Researcher: The target is centromere protein S from Amniota, a histone-fold protein. The site is largely helical, with nonpolar side chains flanked by charged and polar ones. Our starting design is a two-helix, 70-residue minibinder.

Target sequence: MEPEGEPERERLLHTQRLKAAVHYTVGCLSQEVAEDKEIQFSKQSIAAISEITFRQCENFAKDLEMFARHGKRTIINTEDVKLLARRSNSLLRYITQKSEELALNNLEQKERKKKKSSAAKGRTTSDEQMEAGIAESEDSNMA

Starting binder: GDDDEEEILKSAKKYASRLEKRFEKLFEKVEDDDDDEASEAIEVFVLTMKILFYLIFSLIETVVKLEQQQ

The predicted pose of the binder on its target:
Amino acid sequence: MEPEGEPERERLLHTQRLKAAVHYTVGCLSQEVAEDKEIQFSKQSIAAISEITFRQCENFAKDLEMFARHGKRTIINTEDVKLLARRSNSLLRYITQKSEELALNNLEQKERKKKKSSAAKGRTTSDEQMEAGIAESEDSNMA
Amino acid sequence: GDDDEEEILKSAKKYASRLEKRFEKLFEKVEDDDDDEASEAIEVFVLTMKILFYLIFSLIETVVKLEQQQ
């Protein structure tokens, strides 16, 4: 019977799961690049990229927490993420553009939600009815 | 060279776009639940993953350049 603390074992298992997920992701992305460029990566190269990437994930998490704390917040927001890209102007422009696209999609979804809220009464009562000669509407309503 | 950097960025944008489309469908279903905090957390996650993809492709290109210098 081992008297070791379960918090340390749980922490090790969590770390190993994250490393495995990073390694899998790097492997998939490396394979796509390998096919595009007609090259092969050694297992040692994949492992090195994966380890560096995992270290960067840890650093990003620490940075994001520090950025939120500096802003007197407990919640990380998209402005904090932009600071991760602060050293590359091209990356910052790309991330900023994507942040604006996501915000636009959010506004569109909120407006559709308002319209659904106004029309939800009709959908719950009329579309589910099996009425004689009229109720073929389920697929056409969901199209 | 500049061509290699543009190709890496183009590849990163392509895969990030595919991942973004998958997460946007997830985000739409979550937003139907009127949870603004979850929506921002998903945006933070997506943007952070795009930064990680850029770094991964930058590392991959570094390995490619080292092999070409031999």

Modeller: Every structure here is computed, as is every verdict on whether binding rises, falls or holds; nothing is measured. Each step makes substitutions in the binder and is compared with the baseline, the best design so far.

Researcher: Y15 in helix 1 touches target E32, and L52 in helix 2 touches target C57 and F60. Does Y15→N with L52→Y enhance binding?

Modeller: No, predicted binding falls. No reliable pose emerges, so contacts cannot explain it, and neither substitution can be singled out.

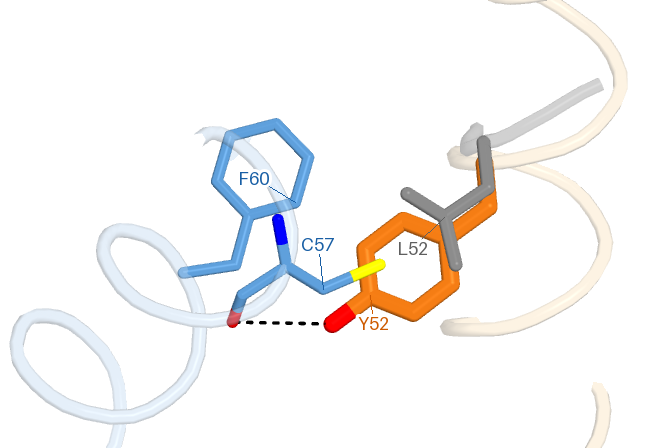
L52→Y beside target C57 and F60, with the old side chain gray, the new one orange and target residues blue. Throughout, dashed lines are the polar contacts of just the one model drawn; the text goes by what most predictions agree on, which may be fewer bonds.

Researcher: I'm thinking about D36→E in helix 2, where the aspartate forms a salt bridge with target K110. Worth it?

Modeller: Not for binding; no change is expected. Glutamate keeps the bridge, which apparently tolerates either length.

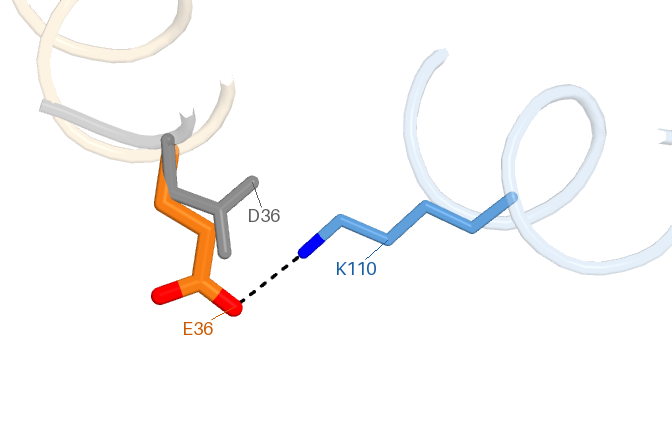
D36→E beside target K110.

Researcher: Y15 meets target E32, and L59 in helix 2 meets target I49 and I52. Does Y15→M with L59→F cost us anything?

Modeller: Yes, a loss is predicted, with the pose again uncertain. Both pairs remove Y15, but neither isolates it.

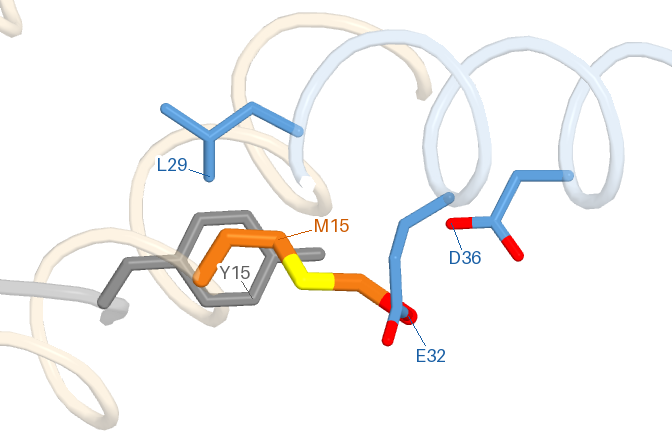
Y15→M near target L29, E32 and D36.

Researcher: In helix 1, K13 rests against target Y94 and E20 grazes target K98. Does K13→S with E20→R improve binding?

Modeller: No, modelled binding is about unaltered. S13 only brushes Y94, and R20 finds no lasting partner. Binder L9 gains target S90 while binder F53 loses target L29, so the effects may cancel.

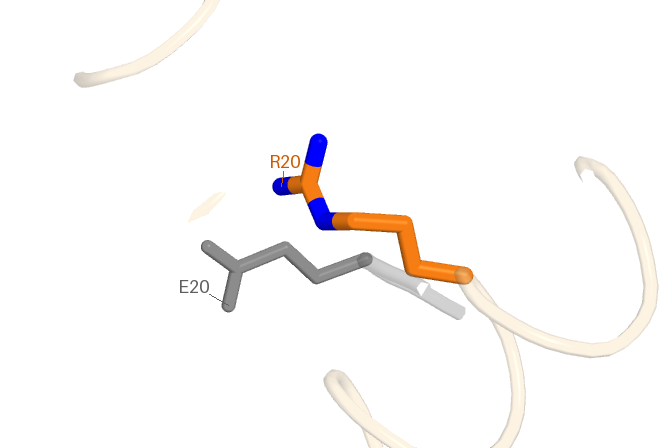
E20→R, with the old binder laid onto the new pose and no target residue near enough to draw.

Researcher: Is K13→M alone worthwhile, at that same contact with target Y94?

Modeller: Probably, yes. A gain is predicted, and this becomes the baseline. M13 still lies against Y94, and a long, uncharged chain plausibly suits the ring better. The pose also shifts: binder I60 and V64 gain target I49 and K37 respectively, while binder L47 loses target V81.

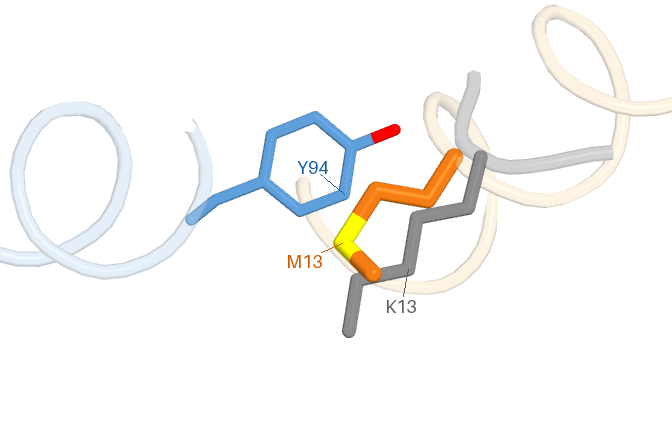
K13→M beside target Y94.

Researcher: L19 in helix 1 touches target L29. Does L19→Q cost any binding?

Modeller: No cost; predicted binding holds, and the baseline stays. Glutamine keeps that contact and hydrogen-bonds to target E32. The bond may do little more than replace one to water.

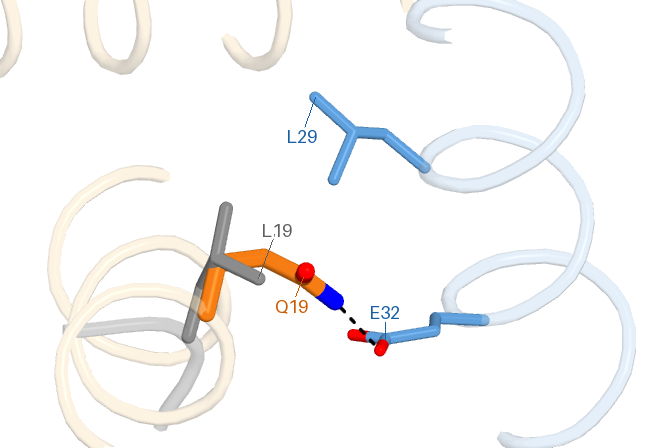
L19→Q beside target L29 and E32.

Researcher: E31 in helix 1 grazes target Q109, and D34 in the loop grazes target K113. Does E31→Q with D34→S enhance binding?

Modeller: Yes, in the prediction, so both join the baseline. Q31 hydrogen-bonds to target N106, S34 makes a backbone hydrogen bond to K113, and binder L47 regains target V81. Shedding two charges from an acidic stretch may help it settle, though the credit cannot be divided.

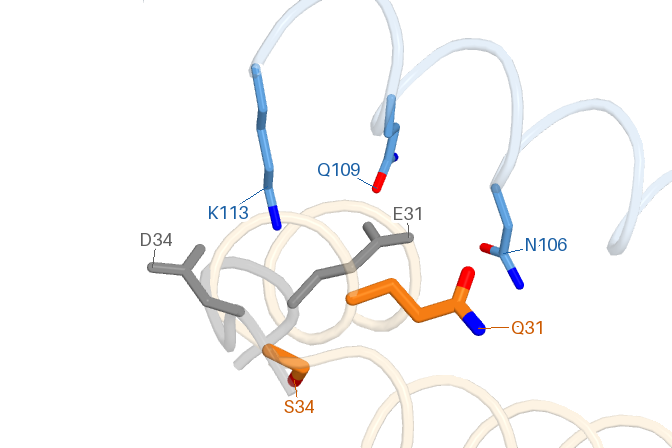
E31→Q and D34→S near target N106, Q109 and K113.

Researcher: L55 in helix 2 sits against target F60. Is L55→F worth making?

Modeller: Probably not; binding is predicted to fall. The ring meets target I52 and Q56 instead. Helix 1 gains some contacts, but binder M13, E20 and S34 each lose one, suggesting that the extra bulk reseats the binder.

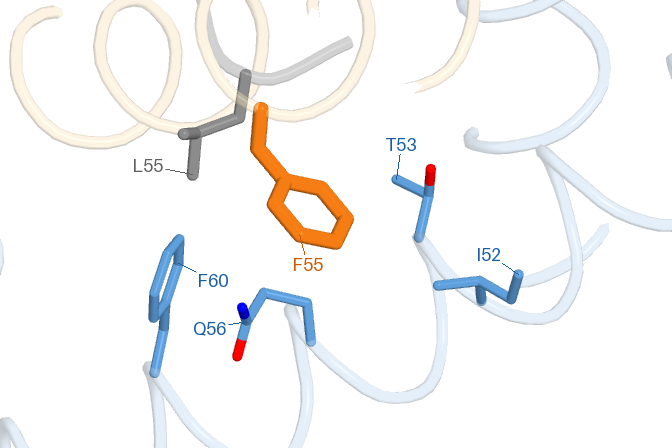
L55→F among target I52, T53, Q56 and F60.

Researcher: Q31 hydrogen-bonds to target N106. Do we lose anything with Q31→L?

Modeller: Yes, computed binding drops. Leucine cannot make that bond and finds no stable contact, and binder S34 loses its bond to target K113. The amide probably helps anchor this region.

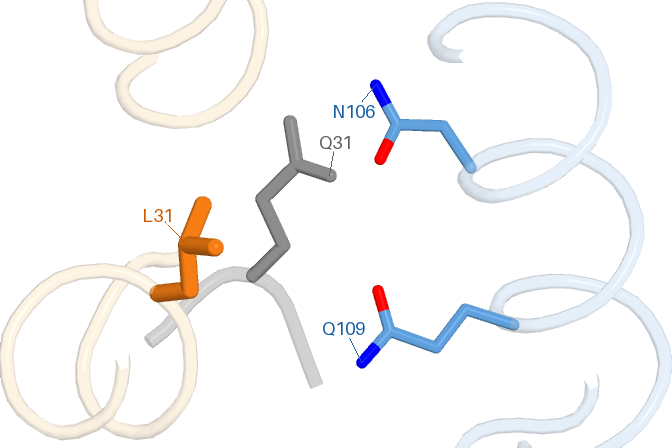
Q31→L near target N106 and Q109.

Researcher: Back at L19, which touches target L29, does L19→R strengthen binding?

Modeller: No, it is predicted to stay about level. Arginine keeps L29 and forms a salt bridge with target E32, but binder R22 loses its own bridge to E32. One partner seems simply to replace another.

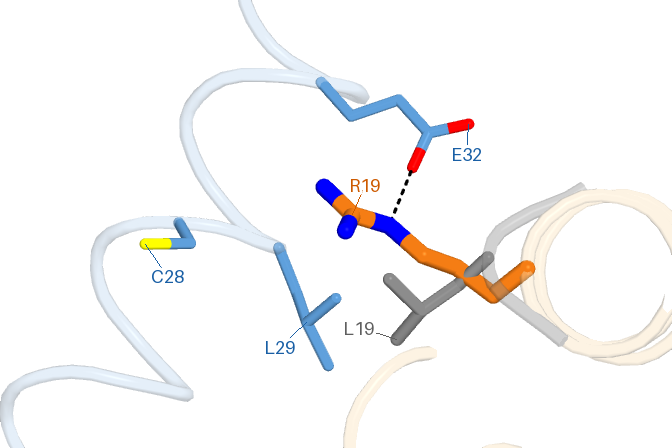
L19→R beside target C28, L29 and E32.

Researcher: I'm considering S11→E in helix 1, where serine just brushes target K37. Worth it?

Modeller: Probably not; weaker binding is expected. Glutamate does form a salt bridge with K37, but among other rearrangements, binder E20 and Q31 lose their hydrogen bonds to target Y94 and N106. The bridge may pull the helix out of position.

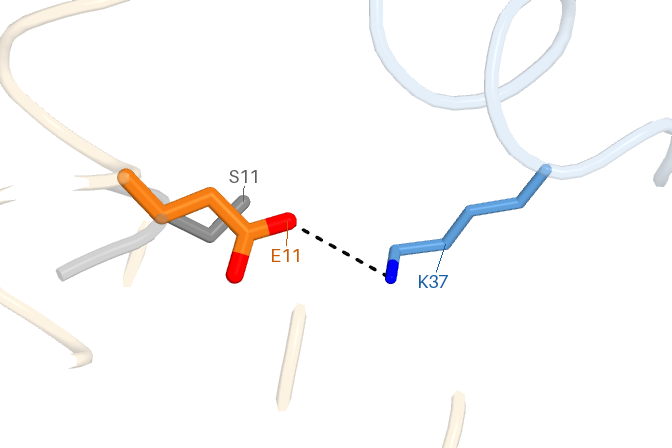
S11→E beside target K37.

Researcher: F57 in helix 2 covers target L29 and V33. Does F57→A cost us binding?

Modeller: Yes, a loss is predicted. Alanine hardly reaches L29 and leaves V33, probably uncovering a nonpolar patch that the ring had buried.

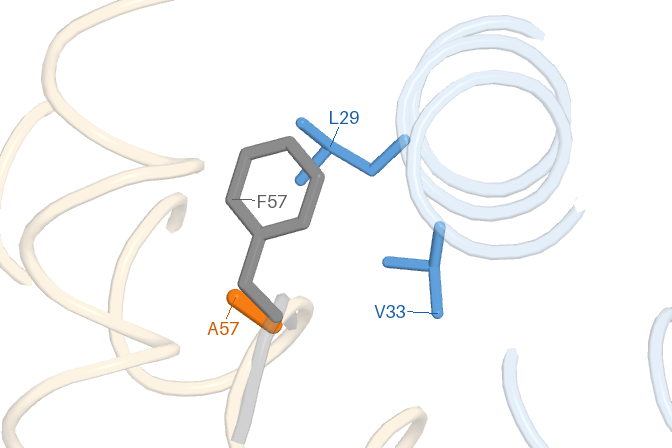
F57→A beside target L29 and V33.

Researcher: Q31 bonds to target N106, and L52 touches target C57. Does Q31→R with L52→Y enhance binding?

Modeller: No, predicted binding falls sharply. R31 has no settled partner, and binder D32 and S34 lose their backbone bonds to target K113. Y52 touches target T53, C57 and F60, possibly crowding them. Either substitution, or both, could be responsible.

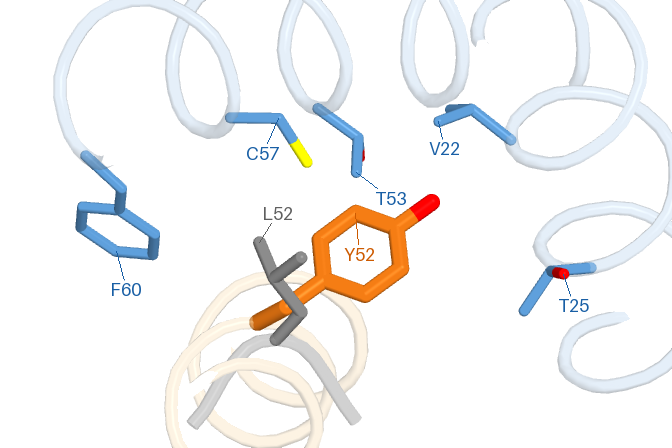
L52→Y among target V22, T25, T53, C57 and F60.

Researcher: In the current baseline, M13 rests on target S90. Would M13→E pay off?

Modeller: Probably not; a drop is predicted. Glutamate forms a salt bridge with target K98, but binder E20 loses its hydrogen bond to target Y94. With methionine ahead of both lysine and glutamate, nonpolar contact seems more useful here than charge.

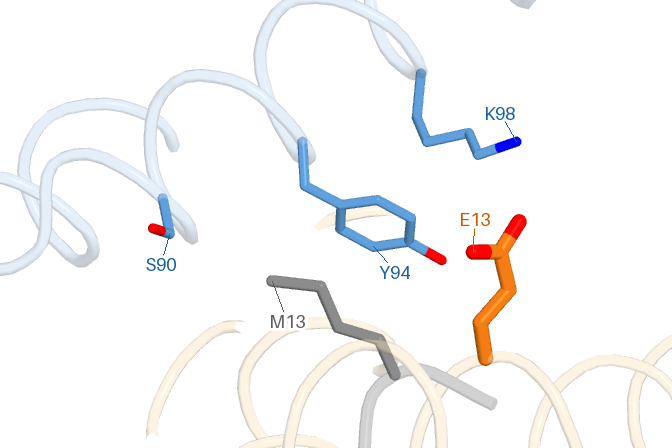
M13→E near target S90, Y94 and K98.

Researcher: Returning to F57, over target L29 and V33, is there a cost to F57→M?

Modeller: Yes, modelled binding weakens. Methionine keeps V33 but misses L29, and contacts shift elsewhere. Being nonpolar is apparently not enough; the ring's breadth seems to matter.

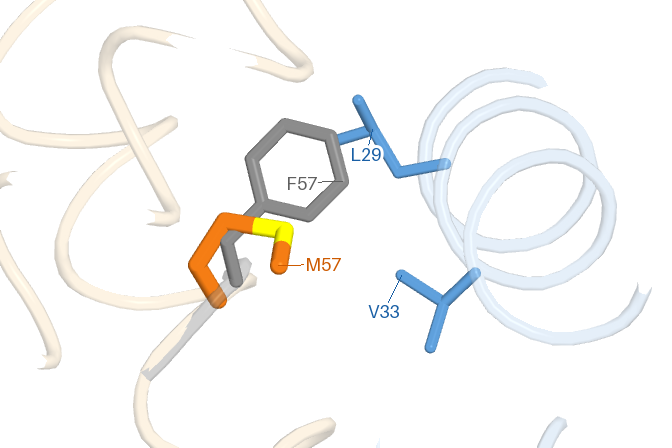
F57→M beside target L29 and V33.

Researcher: Y54 in helix 2 lies against target L91. Does Y54→F enhance binding?

Modeller: Yes, a gain is predicted, and it enters the baseline. F54 touches the same L91, so the contacts alone don't explain it. Removing the hydroxyl may spare the cost of burying a polar group.

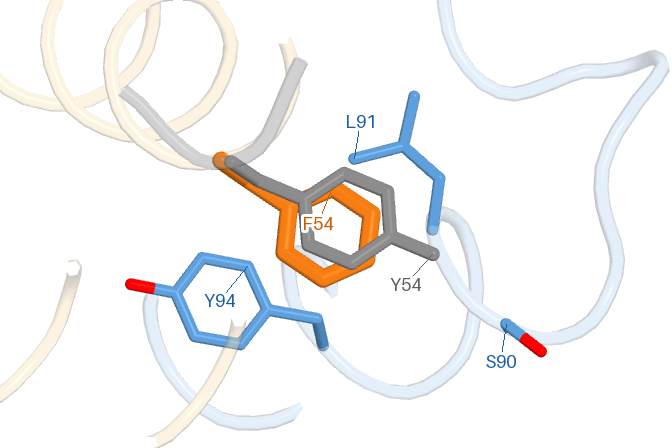
Y54→F near target S90, L91 and Y94.

Researcher: I51 in helix 2 touches target F60, V81, L84 and I95. Is I51→A worth it?

Modeller: Not for binding; little change is expected, so I51 stays. Alanine keeps only I95, and binder M13 loses target S90. Binder L55 picks up target L91, which may compensate, but the contacts don't fully explain this tolerance.

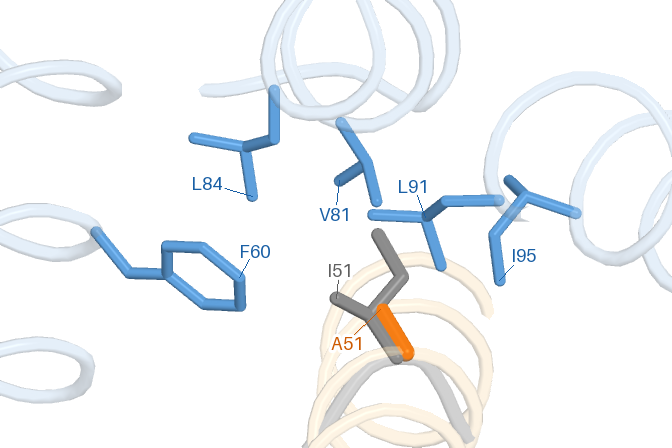
I51→A among target F60, V81, L84, L91 and I95.

Researcher: Which design comes out best overall?

Modeller: The one carrying K13→M, E31→Q, D34→S and Y54→F. It is predicted to bind far better than the starting design, and its interface is modelled with confidence.

Final binder: GDDDEEEILKSAMKYASRLEKRFEKLFEKVQDDSDDEASEAIEVFVLTMKILFFLIFSLIETVVKLEQQQ

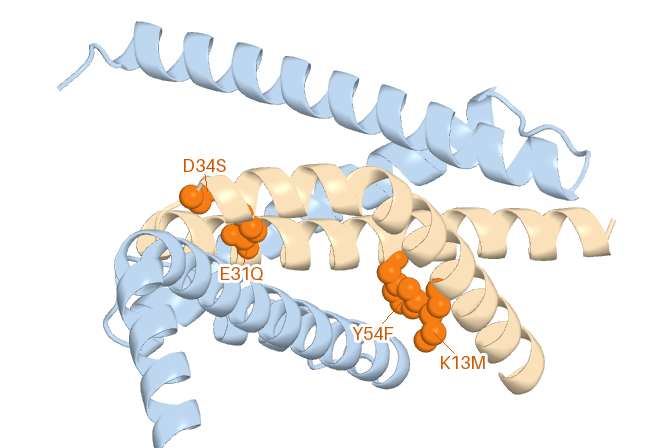
The final complex, with the target pale blue, the binder pale orange and side chains that differ from the start as orange spheres.

Researcher: So what does this target want from a binder?

Modeller: The predictions favor a long nonpolar face on helix 2. Binder V44, L47 and I51 meet the patch around target V81, while L59, I60, V63 and V64 cover the region around target F41 and I49. Most of these were never varied alone, and position 51 tolerates alanine. Shape matters on this face: phenylalanine is favored at 57, over target L29 and V33, and at 54, against target L91, while leucine beats it at 55.

Away from that face, the predictions favor methionine at binder 13, by target S90 and Y94, and glutamine at 31 for target N106, paired with serine at 34 by target K113. Binder positions 19 and 36 accept the alternatives tried.

They argue against shrinking binder F57, removing the amide at 31, or placing glutamate at 11 or 13. Replacing binder Y15 or putting tyrosine at 52 also looks risky, though both were only tried in pairs. No new salt bridge improves predicted binding here, so judge an added contact together with those it displaces.